The target was an antitoxin, possibly a single domain of the full protein. Its site combined loops bearing hydrophobic and basic side chains with helices bearing leucines, tyrosines and aspartates.

Target sequence: MKKIKGIEINPKIMFGKPVIAGTRIPVYLILDLLADGITRKEIIQDYYPSLTEEDVNAALKYGAKVIQNEEIKFVEKPEKSRIASL

The binder was an antibody Fv, which began as: VH: EVQLVESGGGVVQPGRSLRLSCAASGFTFKYYDMHWVRQAPGKGLEWVAVITSYNNKKYYADSVKGRFTISRDNSKSTLYLQMNNLRAEDTAVYYCARDAPDLPASSSSSSPVFPYWGQGTLVTVSS VL: QSVLTQPPSVSAAPGQKVTISCSGSSSNIGSSDVSWYQQLPGTAPKLLIYDTNQRPSGIPDRFSGSKSGTSATLGITGLQTGDEADYYCGTFDSSTISIVFGGGTKLTVL

Computed backbone of the complex, before any changes:
Amino acid sequence: MKKIKGIEINPKIMFGKPVIAGTRIPVYLILDLLADGITRKEIIQDYYPSLTEEDVNAALKYGAKVIQNEEIKFVEKPEKSRIASL
Amino acid sequence: EVQLVESGGGVVQPGRSLRLSCAASGFTFKYYDMHWVRQAPGKGLEWVAVITSYNNKKYYADSVKGRFTISRDNSKSTLYLQMNNLRAEDTAVYYCARDAPDLPASSSSSSPVFPYWGQGTLVTVSS
Amino acid sequence: QSVLTQPPSVSAAPGQKVTISCSGSSSNIGSSDVSWYQQLPGTAPKLLIYDTNQRPSGIPDRFSGSKSGTSATLGITGLQTGDEADYYCGTFDSSTISIVFGGGTKLTVL
């Protein structure tokens, strides 16, 4: 089982998808809801009452951490002056 | 109210193809993993496939790998099962089922769970 | 040849108690929680128990679940004639990356 604070990734359950710890709620689903304009309050009140604000924050932090760790894979080898244009 | 309605079942000869549909309503379809589960006449439940809400990843039971393809059209709120090279052992009622990430988990070892099922559509593969 | 093994049938009188076993392995019941489904004749399965011992809304507390090691148990007390159904256990199996079910148990209330 791979542990990130507030997030569970366990290949022995849930097809190995990253979930909020102690739930079956995929991290991506929380991020997709936020991106669709669903507020934190609405996520907790109308979709997933078992979540806390801390859980929603954990999903955001996980997304940020994944992006930070994946930059080497996505970024073409930068030229020193050209990369910043994008 | 969550509703799932399967269609497209029928009688086909071995080696032929059939496409099942599951029309979904009462929820925002794109946020949910969707499954097919089948039940041969007089027999038990057999899980067939899942397509995830995350990145449309697909998993299949060994009995159908390479022959069946699960897919979804989120704009039509519809789940599909393309069944190729059908065999007699594929004869079953095919159910569409939705997972429930919204059920409260009580442990870190939760498994997928299906509180919502369609009525099923019968596929008969016979000569 | 179901991955999870259940007795083919059980029976008891109205008002009595019955248990239904579900036997698996370390790759399924040993590592994932178990769900139970009730299937009345001619209907789709109905979720009865999830996360091994949790009842969804509307399921009476005379239905209970537990597991130990690689085995799970559904308990039903105060049996009613309306409980006659097939009962299936299900869980995730990490070795095949799939959902697996038991072969089903037919409950008869005599």

Binder residues are marked HC (heavy chain) or LC (light chain), and unmarked residues belong to the target. Numbering is sequential along each chain. Every structure and binding effect here was computed, not measured. Each step edited the best design so far, called the parent, and was compared with it.

Introducing HC leucine 103 to lysine and LC serine 32 to aspartate sharply lowered predicted affinity. In the parent, the backbone of HC Leu103 in CDR-H3 hydrogen-bonded to Arg24, and LC Ser32 in CDR-L1 to the backbone of Lys12. The variant could not be placed reliably, so neither edit could be singled out.

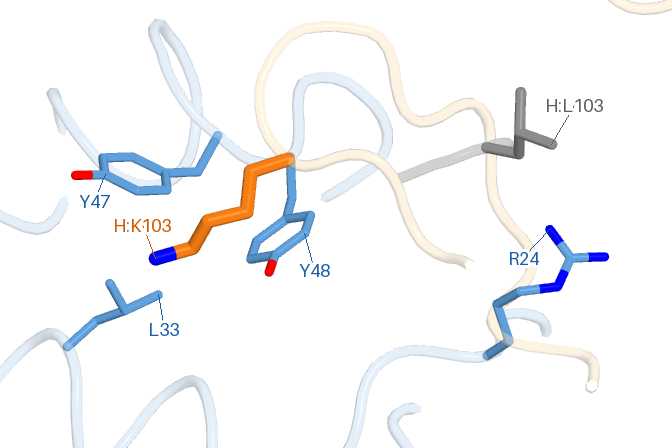
HC leucine 103 to lysine, overlaid on the parent's pose near Arg24, Leu33, Tyr47 and Tyr48, with the old side chain gray, the new one orange and target residues blue. The close-ups each come from a single predicted structure, whose polar contacts are dashed; the discussion ignores those that don't recur across predictions.

HC tyrosine 31 to isoleucine with HC leucine 103 to arginine was likely very detrimental to binding, according to the prediction. HC Tyr31 in CDR-H1 had rested against Leu29, Asp32 and Leu33 and hydrogen-bonded to Asp36, a bond that isoleucine's side chain cannot make. No dependable pose emerged, and the two effects could not be separated.

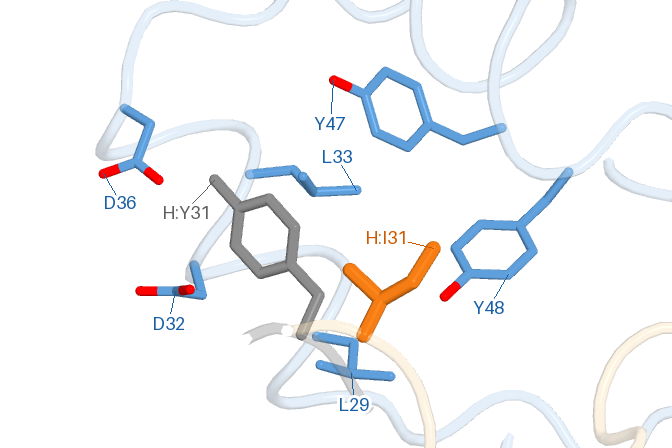
HC tyrosine 31 to isoleucine, with Leu29, Asp32, Leu33 and Asp36.

Grafting HC aspartate 102 to glutamate and LC isoleucine 97 to phenylalanine onto the parent improved its predicted grip. HC Glu102 kept the contact with Tyr48, and LC Phe97 in CDR-L3 kept the one with Phe15. A longer reach or ring-to-ring packing may have helped, but neither edit was tested alone. Both were carried forward.

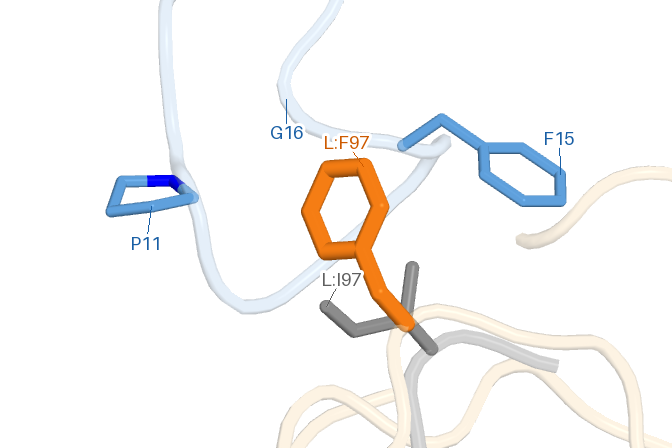
LC isoleucine 97 to phenylalanine, with Pro11, Phe15 and Gly16.

Per the model, binding moved downward after HC proline 101 to tryptophan and HC proline 112 to threonine, both in CDR-H3. The tryptophan spread across Met14, Arg24, Ile25, Pro26, Leu29 and Tyr47, a wider patch than the proline had covered. However, HC Thr112 gave up close packing with Met14 and Phe15, and HC Glu102 lost Tyr48.

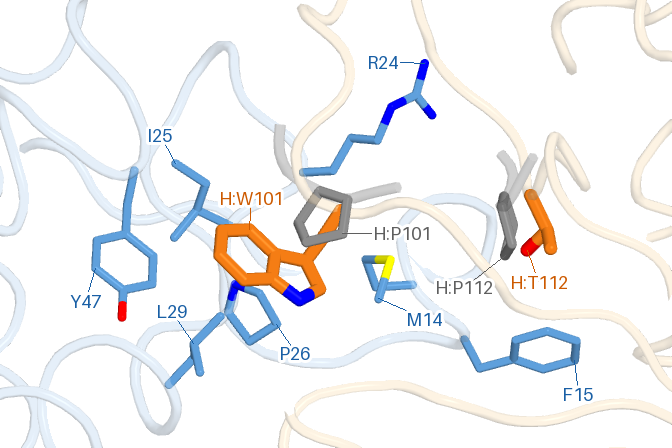
HC proline 101 to tryptophan and HC proline 112 to threonine, with Met14, Phe15, Arg24, Ile25 and Leu29.

With LC serine 32 to glycine in place, the binder underperformed the parent in the prediction. The hydrogen bond to the Lys12 backbone disappeared, and glycine only grazed Ile13. Losing the hydroxyl or making the loop more flexible could have accounted for the drop.

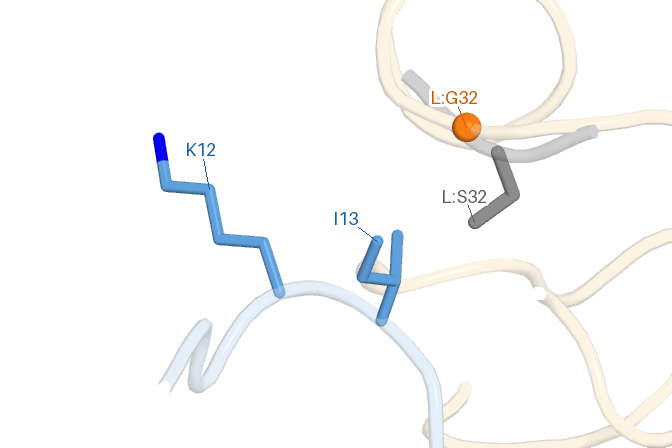
LC serine 32 to glycine, with Lys12 and Ile13.

HC serine 111 to tyrosine appeared to impair modelled binding. This CDR-H3 serine had only brushed Met14 and Arg24. The tyrosine made a backbone hydrogen bond to Arg24, but LC Phe92 lost Ile13, so the larger residue may have disturbed the fit nearby.

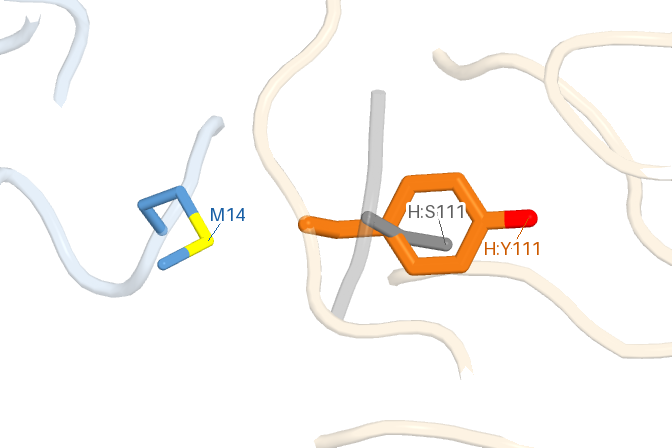
HC serine 111 to tyrosine, with Met14.

Introducing HC proline 112 to threonine alone lowered predicted affinity. Packing against Met14 and Phe15 faded to a light touch, and despite some gains elsewhere, LC Phe92 lost Ile13 and LC Ser94 lost Lys12. Proline's rigid, nonpolar ring probably suited this greasy patch better. This edit could therefore have explained the earlier paired result.

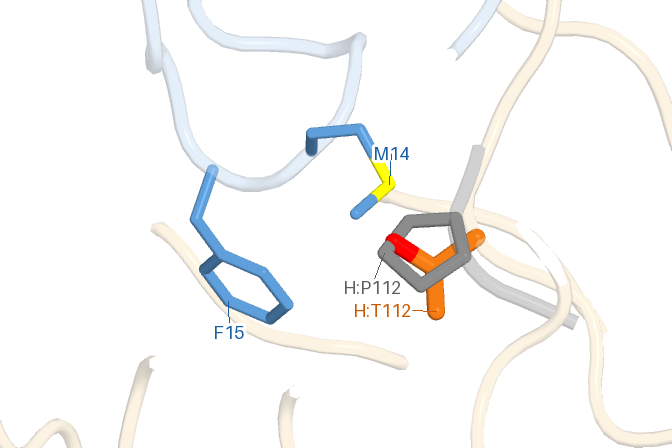
HC proline 112 to threonine, with Met14 and Phe15.

HC aspartate 33 to tryptophan, in CDR-H1, was predicted to be highly beneficial for binding. It traded a salt bridge with Lys17 for packing against Met14, Phe15 and Lys17 and a hydrogen bond to Tyr28. HC Ser53 also gained hydrogen bonds to Tyr28, although HC Tyr31 let go of Asp36. The indole, with its broad face and NH donor, apparently offered more than the charge pair. The edit was kept.

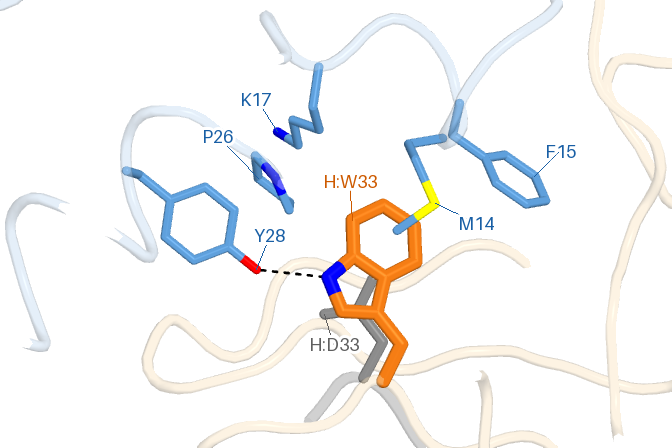
HC aspartate 33 to tryptophan, with Met14, Phe15, Lys17 and Tyr28.

Grafting HC tyrosine 59 to alanine onto the new parent greatly loosened its predicted grip. This CDR-H2 ring had been among the side chains surrounding Phe15. The variant had no trustworthy pose, but a methyl group plausibly left too much of Phe15 uncovered.

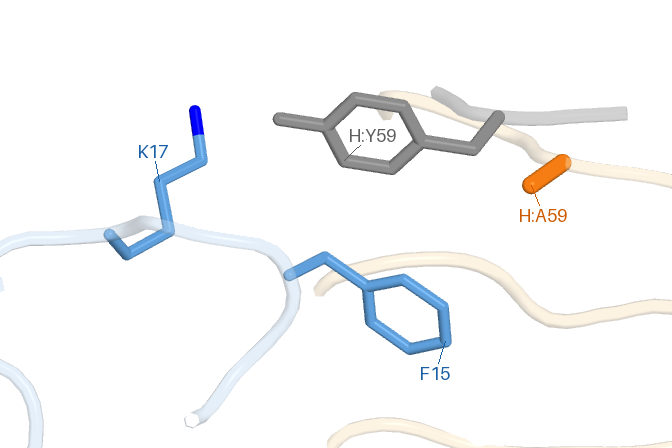
HC tyrosine 59 to alanine, with Phe15 and Lys17.

After HC tryptophan 33 to leucine and HC serine 53 to glutamate, modelled binding moved steeply downward. Both original residues had hydrogen-bonded to Tyr28, and the tryptophan had also covered Met14, Phe15 and Lys17. Leucine lacks the indole's area and donor, while glutamate adds length and charge. The pose was uncertain, and either edit could have been responsible.

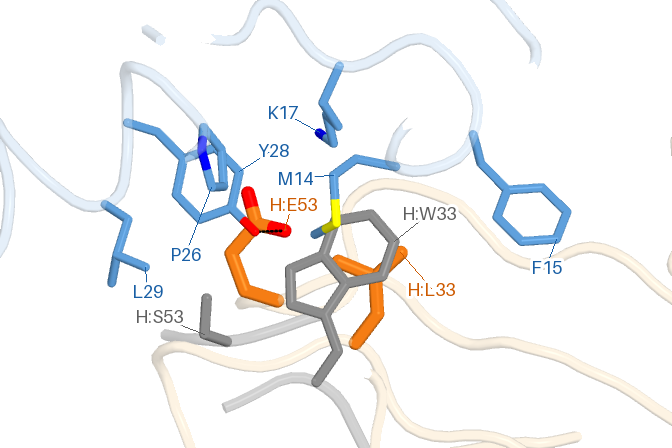
HC tryptophan 33 to leucine and HC serine 53 to glutamate, with Met14, Phe15, Lys17 and Tyr28.

With HC serine 108 to lysine in place, the binder was predicted to fall short of the parent. The CDR-H3 serine's backbone hydrogen bond to Asn10 vanished, as did that of HC Pro104 to Arg24. The lysine only skimmed Glu8 and Ile13, forming no salt bridge to offset what looked like a shift in the loop.

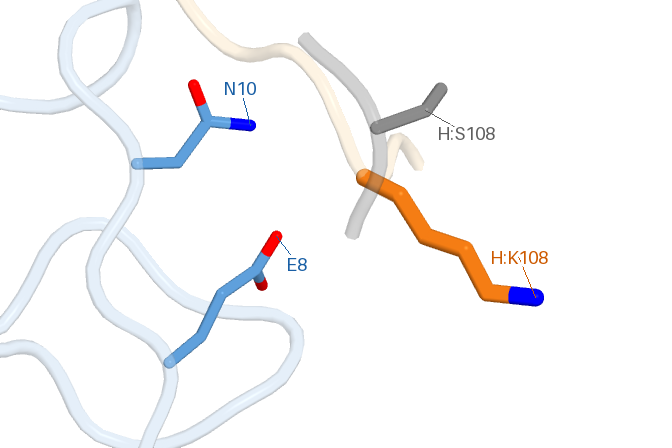
HC serine 108 to lysine, with Glu8 and Asn10.

LC serine 32 to arginine appeared to impair predicted binding severely, and no reliable pose was found. The serine made only faint contact with Lys12 in this parent, so a long cationic side chain may have brought crowding or repulsion. Together with the glycine result, this suggested a preference for a small polar residue.

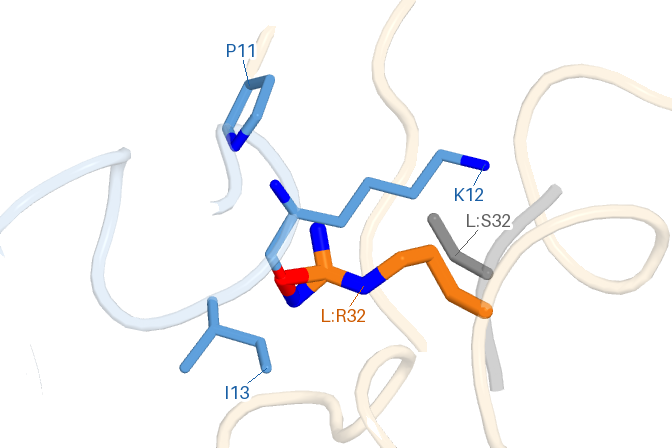
LC serine 32 to arginine, with Pro11, Lys12 and Ile13.

Introducing HC leucine 103 to glutamate greatly lowered predicted affinity. The position lost its backbone hydrogen bond to Arg24 and held no lasting contact. Arg24 also lost HC Pro104 and its salt bridge with LC Asp51, pairing with HC Asp99 instead. Since the lysine and arginine variants had also fared badly, though alongside other edits, leucine may have supported the loop's shape in a way that neither charge could.

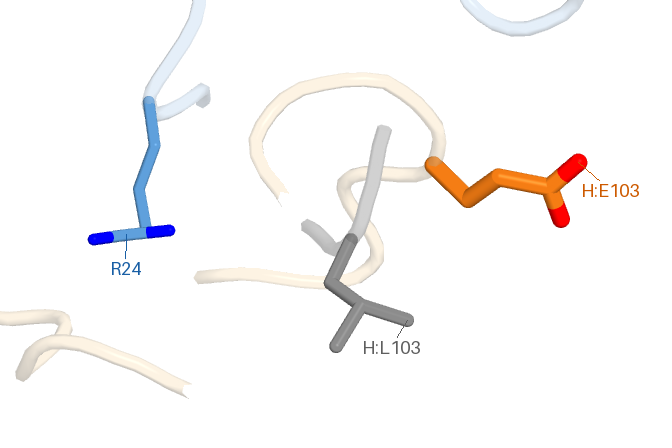
HC leucine 103 to glutamate, with Arg24.

HC tyrosine 54 to aspartate, in CDR-H2, was likely beneficial for binding, as modelled. The tyrosine had lain against Leu29, Asp32 and Asp36 and hydrogen-bonded to Asp36, whereas the aspartate made no stable contact. HC Tyr31 regained its bond to Asp36, HC Ser53 settled against Tyr28, and Arg24 switched from LC Asp51 to HC Asp99. Removing the ring may have let its neighbours fit better, though the contacts did not explain why an acid suited the position. This variant became the parent.

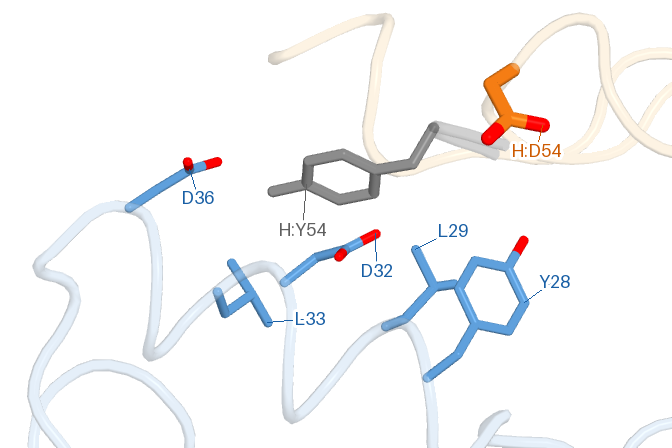
HC tyrosine 54 to aspartate, with Tyr28, Leu29, Asp32 and Asp36.

Grafting HC valine 113 to isoleucine onto the parent left its predicted grip about unchanged. The extra carbon turned a glancing CDR-H3 contact with Arg24 into closer packing, with no evident benefit, and the valine stayed.

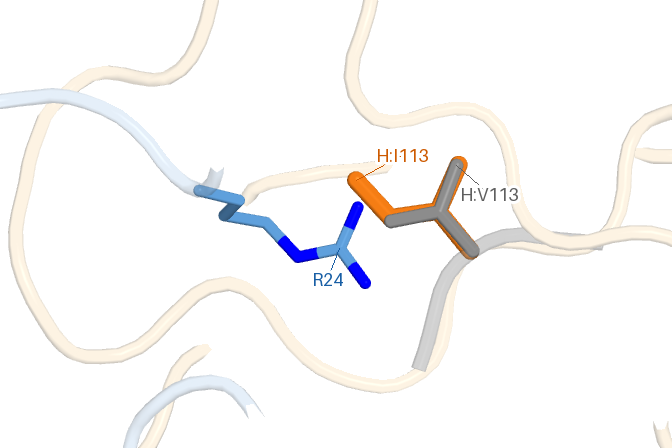
HC valine 113 to isoleucine, with Arg24.

Per the model, HC tyrosine 31 to methionine sent binding far downward. Methionine still reached Leu29 and Leu33 but lost Asp32, Tyr47 and the hydrogen bond to Asp36, while HC Tyr59 lost its bond to Lys17. Consistent with the isoleucine variant, hydrophobicity alone seemed insufficient for this partly acidic helical surface.

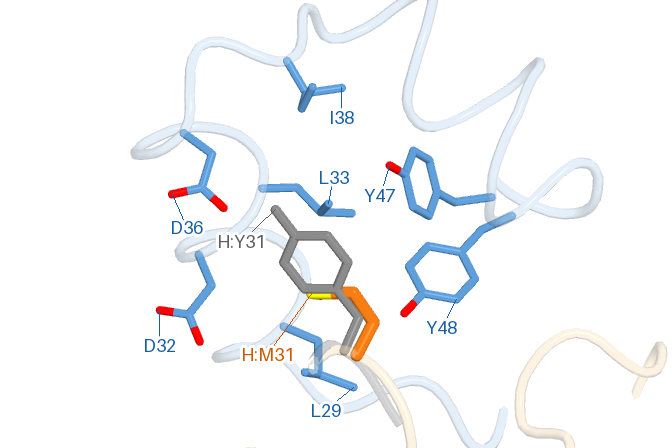
HC tyrosine 31 to methionine, with Leu29, Asp32, Leu33, Asp36 and Tyr47.

With HC serine 53 to leucine in place, the binder badly underperformed the parent in the prediction. Leucine lay against Tyr28 and Leu29, but the CDR-H2 serine's backbone and side-chain hydrogen bonds to Tyr28 were gone, and LC Phe97 lost Pro11. A small hydroxyl-bearing residue seemed to fit best, which also agreed with the paired glutamate result.

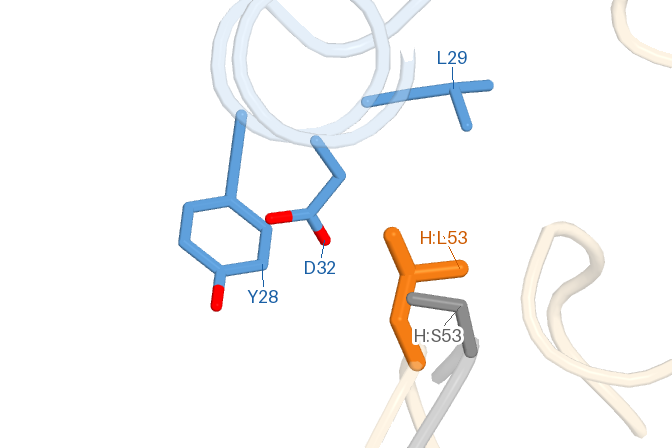
HC serine 53 to leucine, with Tyr28, Leu29 and Asp32.

The best design overall carried HC aspartate 33 to tryptophan, HC tyrosine 54 to aspartate, HC aspartate 102 to glutamate and LC isoleucine 97 to phenylalanine. It was predicted to bind far better than the start, with a confidently modelled interface.

Final sequence: VH: EVQLVESGGGVVQPGRSLRLSCAASGFTFKYYWMHWVRQAPGKGLEWVAVITSDNNKKYYADSVKGRFTISRDNSKSTLYLQMNNLRAEDTAVYYCARDAPELPASSSSSSPVFPYWGQGTLVTVSS VL: QSVLTQPPSVSAAPGQKVTISCSGSSSNIGSSDVSWYQQLPGTAPKLLIYDTNQRPSGIPDRFSGSKSGTSATLGITGLQTGDEADYYCGTFDSSTFSIVFGGGTKLTVL

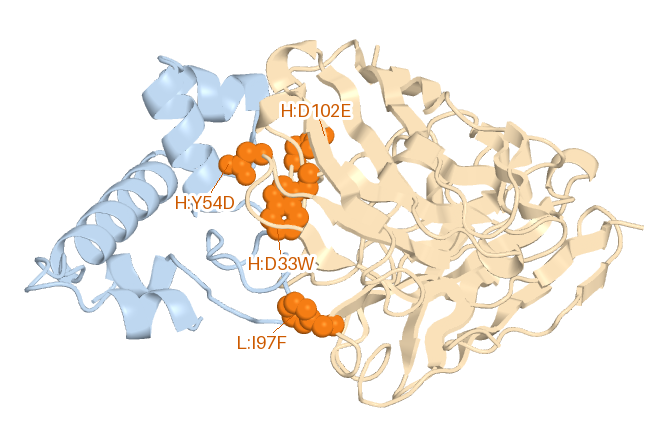
The whole final complex, with the target pale blue, the binder pale orange and the side chains that differ from the start as orange spheres.

The predictions favored enclosing Phe15 in aromatic and nonpolar side chains, above all HC Trp33 and HC Tyr59, joined by HC Trp47, HC Val50, LC Phe92, LC Phe97 and LC Ile99. On the helical side, they favored a ring with a hydroxyl at HC 31 to cover Leu29 and Leu33 and bond to Asp36, serine at HC 53 to bond to Tyr28, and aspartate over tyrosine at HC 54. Salt bridges from HC Lys30 to Asp36 and from HC Asp99 to Arg24 were present but never tested directly.

The predictions also favored keeping HC Leu103 and HC Pro112, with serines at HC 108, HC 111 and LC 32. The changes to avoid were charge at HC 103, bulk at those serines or HC 53, glycine at LC 32, and loss of the rings at HC 31 and HC 59.